We start with a 70-residue minibinder, three helices resting against its target, pre-mRNA-splicing factor 38 from a protostome. Every structure and binding outcome here is computed, and none has been measured.

The target sequence: MMATEEMPKEQQENVAEQHQNSFAIQPYSRAKQSNTLYYWGSKETMNLNHLVLENILQSPYFKNTLFQLKTYHEVIDEIFYNVQHLEPWEKGTRRTTGQTGMCGGVRGVGAGGVVSSAYCLLYKLFTLKLTRKQVTGLLNHADSCYIRGLGFMYVRYCLHPHTFWDWYEPYLDDDEEVDPKAGGGDAMTIGQMVKLLLTKLEWYCTLFPRIPVPIQFADDVASPRENLERIYPEEK

The starting design: MEKPEDMSEEEWELAKEYLEVLRPQYLEAAERGELSPEDAATHINDPEATDKFLFGFARLFARMALEKRQ

The two are predicted to dock like this:
Amino acid sequence: MMATEEMPKEQQENVAEQHQNSFAIQPYSRAKQSNTLYYWGSKETMNLNHLVLENILQSPYFKNTLFQLKTYHEVIDEIFYNVQHLEPWEKGTRRTTGQTGMCGGVRGVGAGGVVSSAYCLLYKLFTLKLTRKQVTGLLNHADSCYIRGLGFMYVRYCLHPHTFWDWYEPYLDDDEEVDPKAGGGDAMTIGQMVKLLLTKLEWYCTLFPRIPVPIQFADDVASPRENLERIYPEEK
Amino acid sequence: MEKPEDMSEEEWELAKEYLEVLRPQYLEAAERGELSPEDAATHINDPEATDKFLFGFARLFARMALEKRQ
């Protein structure tokens, strides 16, 4: 019952401890503790660049092979055996148009290519609308850094940016190696990948959904070092 | 806002500097109508959630800056 009604409401600290809906006054906080997730943006597109989505939906792999998969476990098995990079396009298949100047390709402008198994499977996971335990299982997967990688990308594409710190912070120092580049050559740690997901809009010739923070308005030349220096000295 | 126990004093001071950059920029974006309808509603209805969000990025930037000083 109401334990603090004898006090003015500006002294509500103790009342909040008693009420389970203390998480509900912050919908994001309640969603963080429950098995349901706070999804964000388009329920149909996964916030993907439209060219990437169109190629997924037209992909024979997605339409025929992945259509048959009905469960989280089946999709995880497919990732384990068939994902070897995390780019949107398969190696060497990305076609560009006359819009390939400095930022054309990186801003999602240009022709398509053969969409990757990684992005087809990521979208497949989205259609299943994963639970908190399922996403956590991806991030902590014991046997595949690519399952883990798709899990971190699932968070970045599908979940509300206000929950990103809670999802990503435990992994900022994670030393397991992953190479997101098709054909290799960009080996990094999971921690380094997570930092890229949080601080870069660009991802291998596509763009992540915008996060409503200034980093999304910074010059696209920024490495983590350059970005921090530019933001920090000027806005102090 | 209180310093988290898992944060060093150096990290805390730098994170606060980043937050001072991020907070006014976010408010300016909100005033210009540049936030999504969902983010605008959160800014109005749950400003603590917005502040936690911005502080999360401030901590990230501080951590990344300190790593480069090594």

The binder's third helix lays F53, F57, L60, F61 and M64 along a largely hydrophobic surface that includes target L198, I211 and V213. Beside them, binder R63 and E67 form salt bridges. The first helix touches target P212, P214 and L228, and the second reaches target Y38 and H162. We compare each variant with the baseline, meaning the best design so far.

The E17F variant is predicted to bind the target worse. Binder E17, in the first helix, has no steady partner, whereas the phenylalanine reaches target N227 and I231. The binder shifts, and although its V21 picks up target F217, its Y18 loses target L228. The new packing may not pay for that rearrangement, and we keep E17.

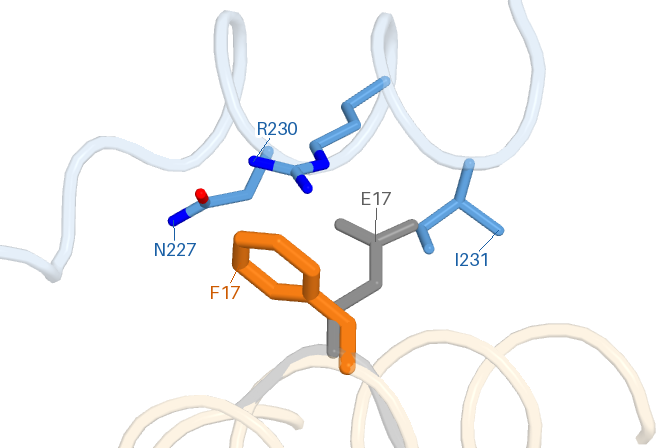
E17F near target N227, R230 and I231, with the old side chain in gray, the new one in orange and target residues in blue. Dashes in these pictures mark polar contacts in a single prediction; the description keeps to bonds found in a majority of the models.

Predicted affinity for the F61D+E67Q variant goes down sharply. In the baseline's third helix, F61 lies against target I215 and L228, and E67 pairs with target K195. The variant cannot be placed on the target with confidence, so we have no new contacts to read. Putting a charge on a hydrophobic patch is a plausible cause, but we cannot separate it from removing the salt bridge. Both mutations are dropped.

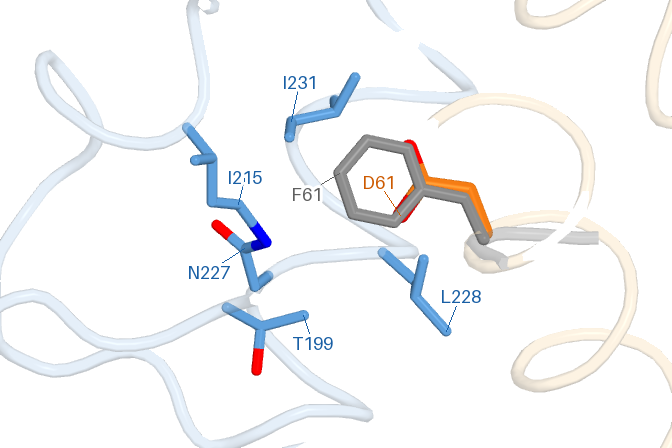
F61D laid onto the earlier pose, among target T199, I215, N227, L228 and I231.

Applied to this binder, F57S is predicted to be highly detrimental to binding. The ring of binder F57 extends from the third helix to target L198, I211 and V213. With serine there, no reliable binding arrangement emerges. A small polar side chain presumably leaves this greasy patch unfilled, and F57 stays.

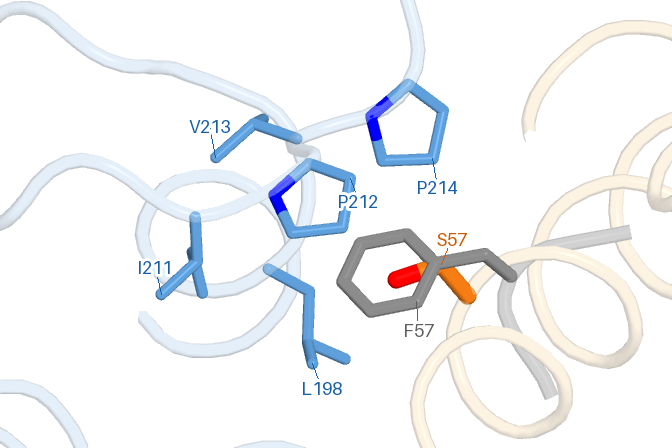
F57S with target L198, I211, P212, V213 and P214.

After S36V, the binder is expected to bind more loosely. This loop residue grazes target W40 as a serine and target H160 as a valine. The pose moves, bringing binder L35 onto target P212 and binder H43 onto target H162. Those gains do not explain the decline, and the starting design remains our baseline.

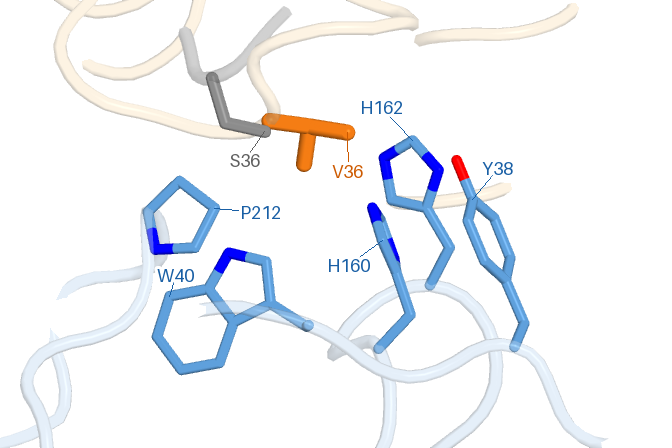
S36V near target Y38, W40, H160, H162 and P212.

Following Y18W+T42S, the binder is predicted to bind more strongly. In the first helix, Y18 touches target L228, while the larger tryptophan covers target F217, V221 and P224 and hydrogen bonds to the V221 backbone. In the second helix, T42 leans on target H162, which serine only brushes. The binder resettles, with its V21 meeting target F217, its F61 meeting target V221 and its E28 hydrogen bonding to target Y232. The indole's broad face and NH donor offer an attractive explanation, though neither mutation is tested alone. Both enter the baseline.

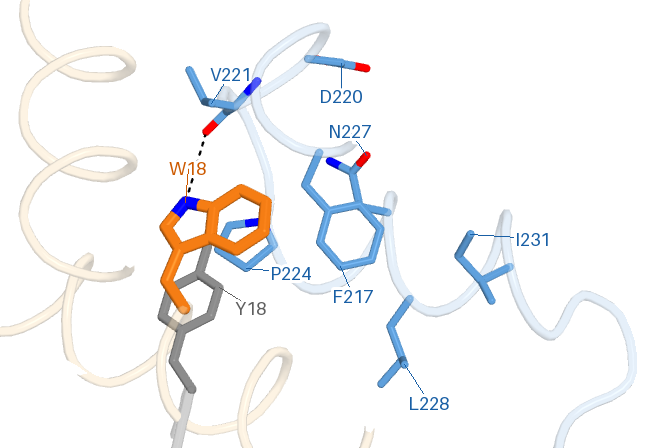
Y18W among target residues including F217, V221, P224 and L228.

Introducing L14E+F57M decreases the binder's predicted affinity. L14, in the first helix, rests on target P224, and glutamate only skims that residue and target A222. Methionine at binder position 57 trades target L198, I211 and V213 for I215. Binder M64 and K68 gain contacts, but W18 loses its hold on target V221. Either mutation could be loosening the hydrophobic packing, and we keep neither.

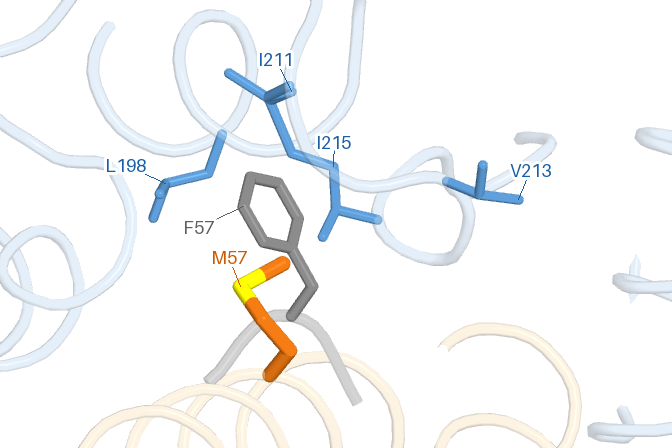
F57M with target L198, I211, V213 and I215.

The P24A variant binds the target better, according to the prediction. Binder P24 makes no lasting contact, whereas alanine touches target Y232. Binder E17 gains a salt bridge to target R225, D39 meets target P212, and some peripheral hydrogen bonds come and go. Proline disrupts helical hydrogen bonding, so alanine may also let the first helix sit more comfortably. We carry P24A forward.

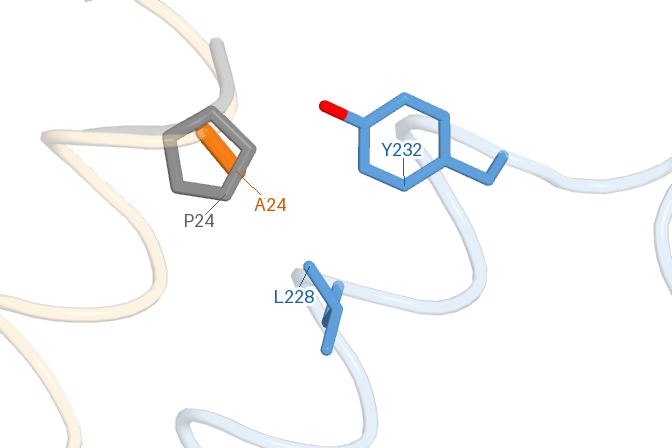
P24A beside target L228 and Y232.

Predicted affinity for the H43F variant goes up. In this baseline, H43 on the second helix has no steady target contact. Phenylalanine nestles among target W40, H160, P161, H162 and P212, a cluster of aromatic and proline rings that probably suits a nonpolar ring better than a polar one. The gain comes even though binder A24 lets go of target Y232. H43F joins the baseline.

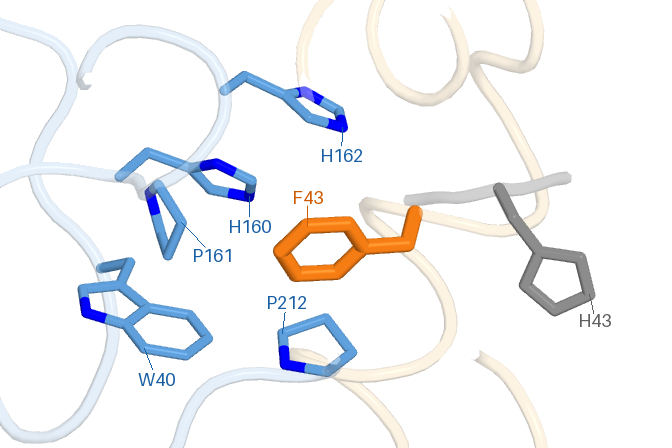
H43F with target W40, H160, P161, H162 and P212.

Applied to this baseline, L27A+D39L is predicted to be roughly neutral for binding. Position 27, in the first helix, does not engage the target with either side chain. In the second helix, D39 touches target W40 and hydrogen bonds to the target's G41 backbone, while leucine lies against target W40, H160 and P161. Added packing may offset the lost hydrogen bond, though contacts change elsewhere too. The baseline stays as it is.

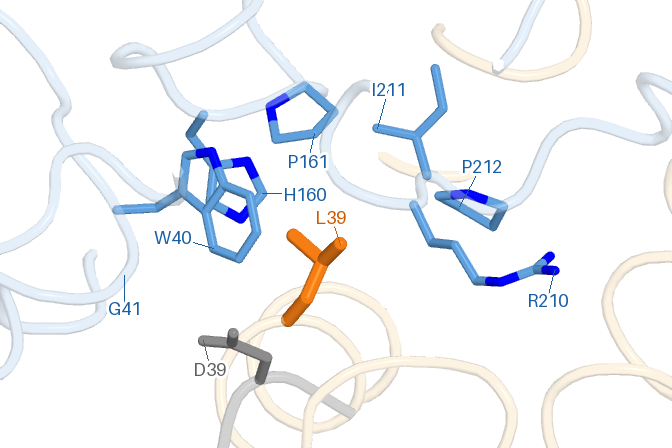
D39L near target residues including W40, G41, H160 and P161.

After Q25T, the modelled binder holds on more loosely. Binder Q25 stretches from the first helix across target P214 and F217, and the shorter threonine keeps only P214. Binder D46 gains a hydrogen bond to the target's Y28 backbone, apparently too little to make up for the lost reach. We keep the glutamine.

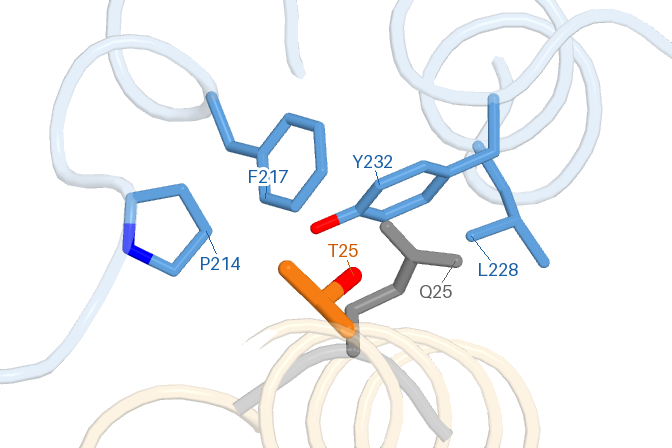
Q25T with target P214, F217, L228 and Y232.

Following A29K, the binder is predicted to bind far more weakly. The methyl group of A29, on the first helix, tucks against target P212, V213 and P214. Lysine makes no steady contact at all. The likely reading is that this close, nonpolar fit cannot accommodate a long charged side chain, so alanine stays.

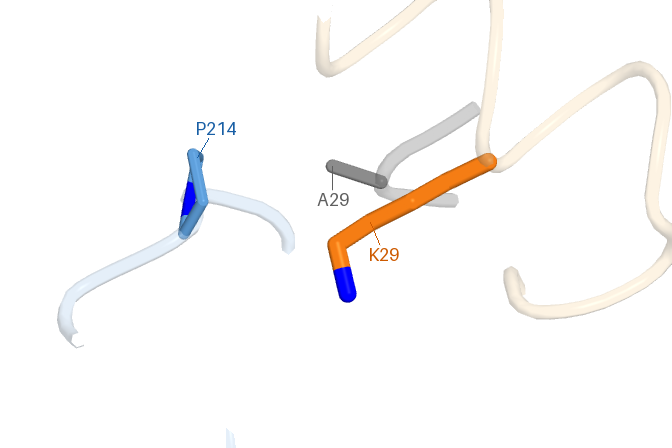
A29K next to target P214.

Introducing F57M alone greatly decreases predicted affinity. Of the phenylalanine's target partners, L198, I211 and V213, methionine retains only L198. Nearby, binder F53 loses target P212 and picks up target F164. Taken with the serine result, this suggests that the site needs the size and flat shape of a ring as well as hydrophobicity. We retain F57.

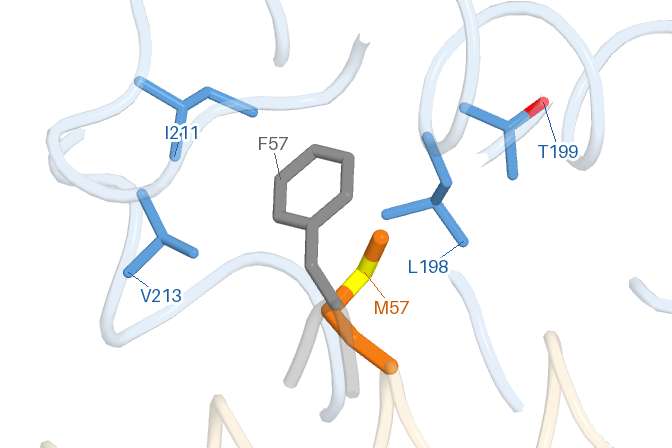
F57M among target L198, T199, I211 and V213.

The L54F+R59G variant is expected to bind the target far worse. In the third helix, L54 lightly touches target P212 and V213, and R59 lies against target W165. Neither replacement holds a contact. The pose shifts, and binder F53 and F57 slide off target V213 and onto P214. Extra bulk at 54 could be responsible, as could a helix-weakening glycine at 59, and both are discarded.

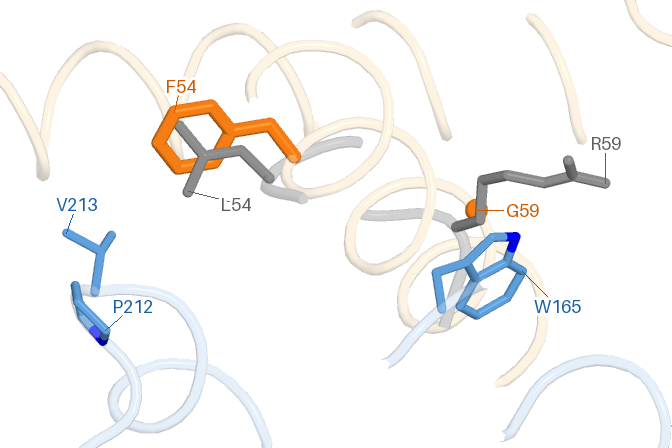
L54F+R59G with target W165, P212 and V213.

Predicted affinity for the D51E variant goes down. This mutation in the third helix keeps the charge and adds one methylene. Neither side chain has a steady target partner, so the contacts do not explain the result. We stay with D51.

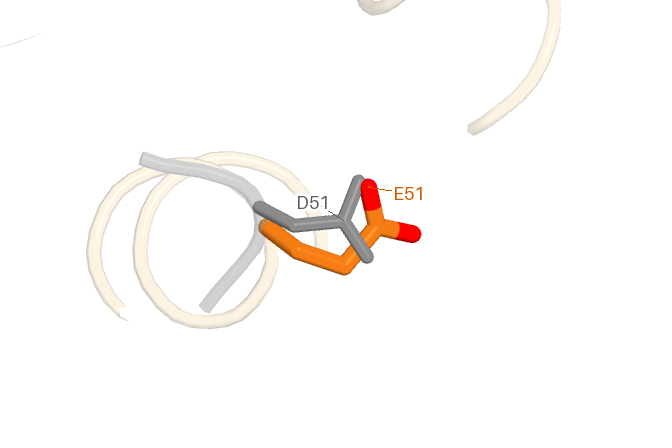
D51E, with no target residue close enough to be drawn.

Applied to the baseline, Y26L is predicted to be strongly detrimental. Binder Y26, in the first helix, rests on target P212, and leucine scarcely reaches it. Aromatic rings pair well with proline, and a shorter, branched side chain seems a poor substitute here. The tyrosine remains.

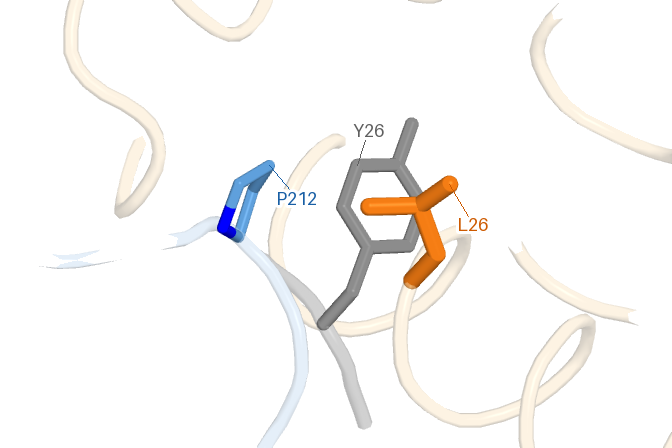
Y26L beside target P212.

After F43V+F61Y, the binder is predicted to bind much more loosely. Valine at binder position 43 loses the whole ring cluster around target W40 and P161. Binder F61 now sits on target F217, A218 and V221, and tyrosine keeps only F217. Valine is probably too short, and the hydroxyl may be unwelcome on a nonpolar surface, but we cannot divide the loss between them. Both phenylalanines stay.

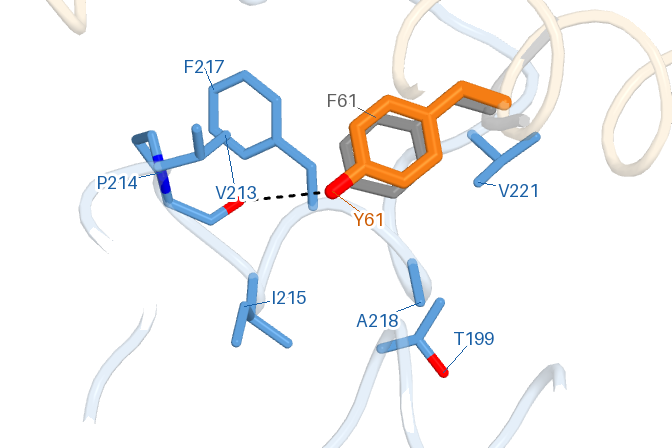
F61Y among target residues including F217, A218 and V221.

Following G56M, computed binding is much weaker. Binder G56, in the third helix, just grazes target W165. Methionine presses against target F164 and W165, and the binder moves. Despite the added contact, the inference is that having no side chain here lets the helix lie close to the target. We keep the glycine.

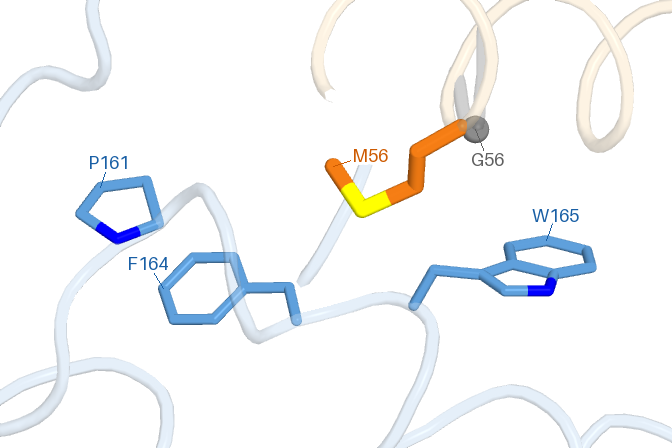
G56M with target P161, F164 and W165.

The best design overall is therefore Y18W+P24A+T42S+H43F. It is predicted to bind far better than the start, with a confidently modelled interface.

Its sequence: MEKPEDMSEEEWELAKEWLEVLRAQYLEAAERGELSPEDAASFINDPEATDKFLFGFARLFARMALEKRQ

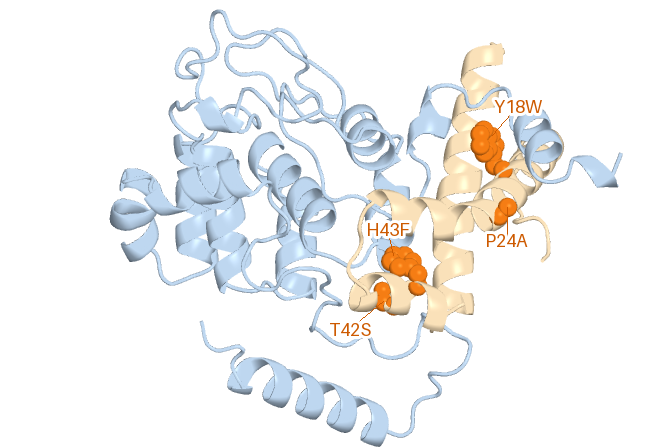
The whole final complex, with the target in pale blue, the binder in pale orange and the side chains of Y18W, P24A, T42S and H43F as orange spheres.

So what does this target want? The predictions favor aromatic side chains around the target's loop from I211 to P214. Binder F57 spans target L198, I211 and V213, binder Y26 covers target P212, and binder F43 fills the cluster around target W40 and P161. Binder F53 shares this surface, though it is never varied. Further along, the favored design sets W18 and F61 against target F217 and V221, with the caveat that both positions are tested only in paired mutations.

Around those rings, the predictions favor small binder residues where the fit looks tight, A29 and G56, along with alanine over proline at 24 and the reach of glutamine at 25. At the edges, binder E17, K52, R63 and E67 form modelled salt bridges with target R225, D166, D173 and K195, respectively. The predictions argue against swapping the central rings for smaller or more flexible side chains, putting charge on the hydrophobic surface, and adding bulk where the helices already lie close to the target.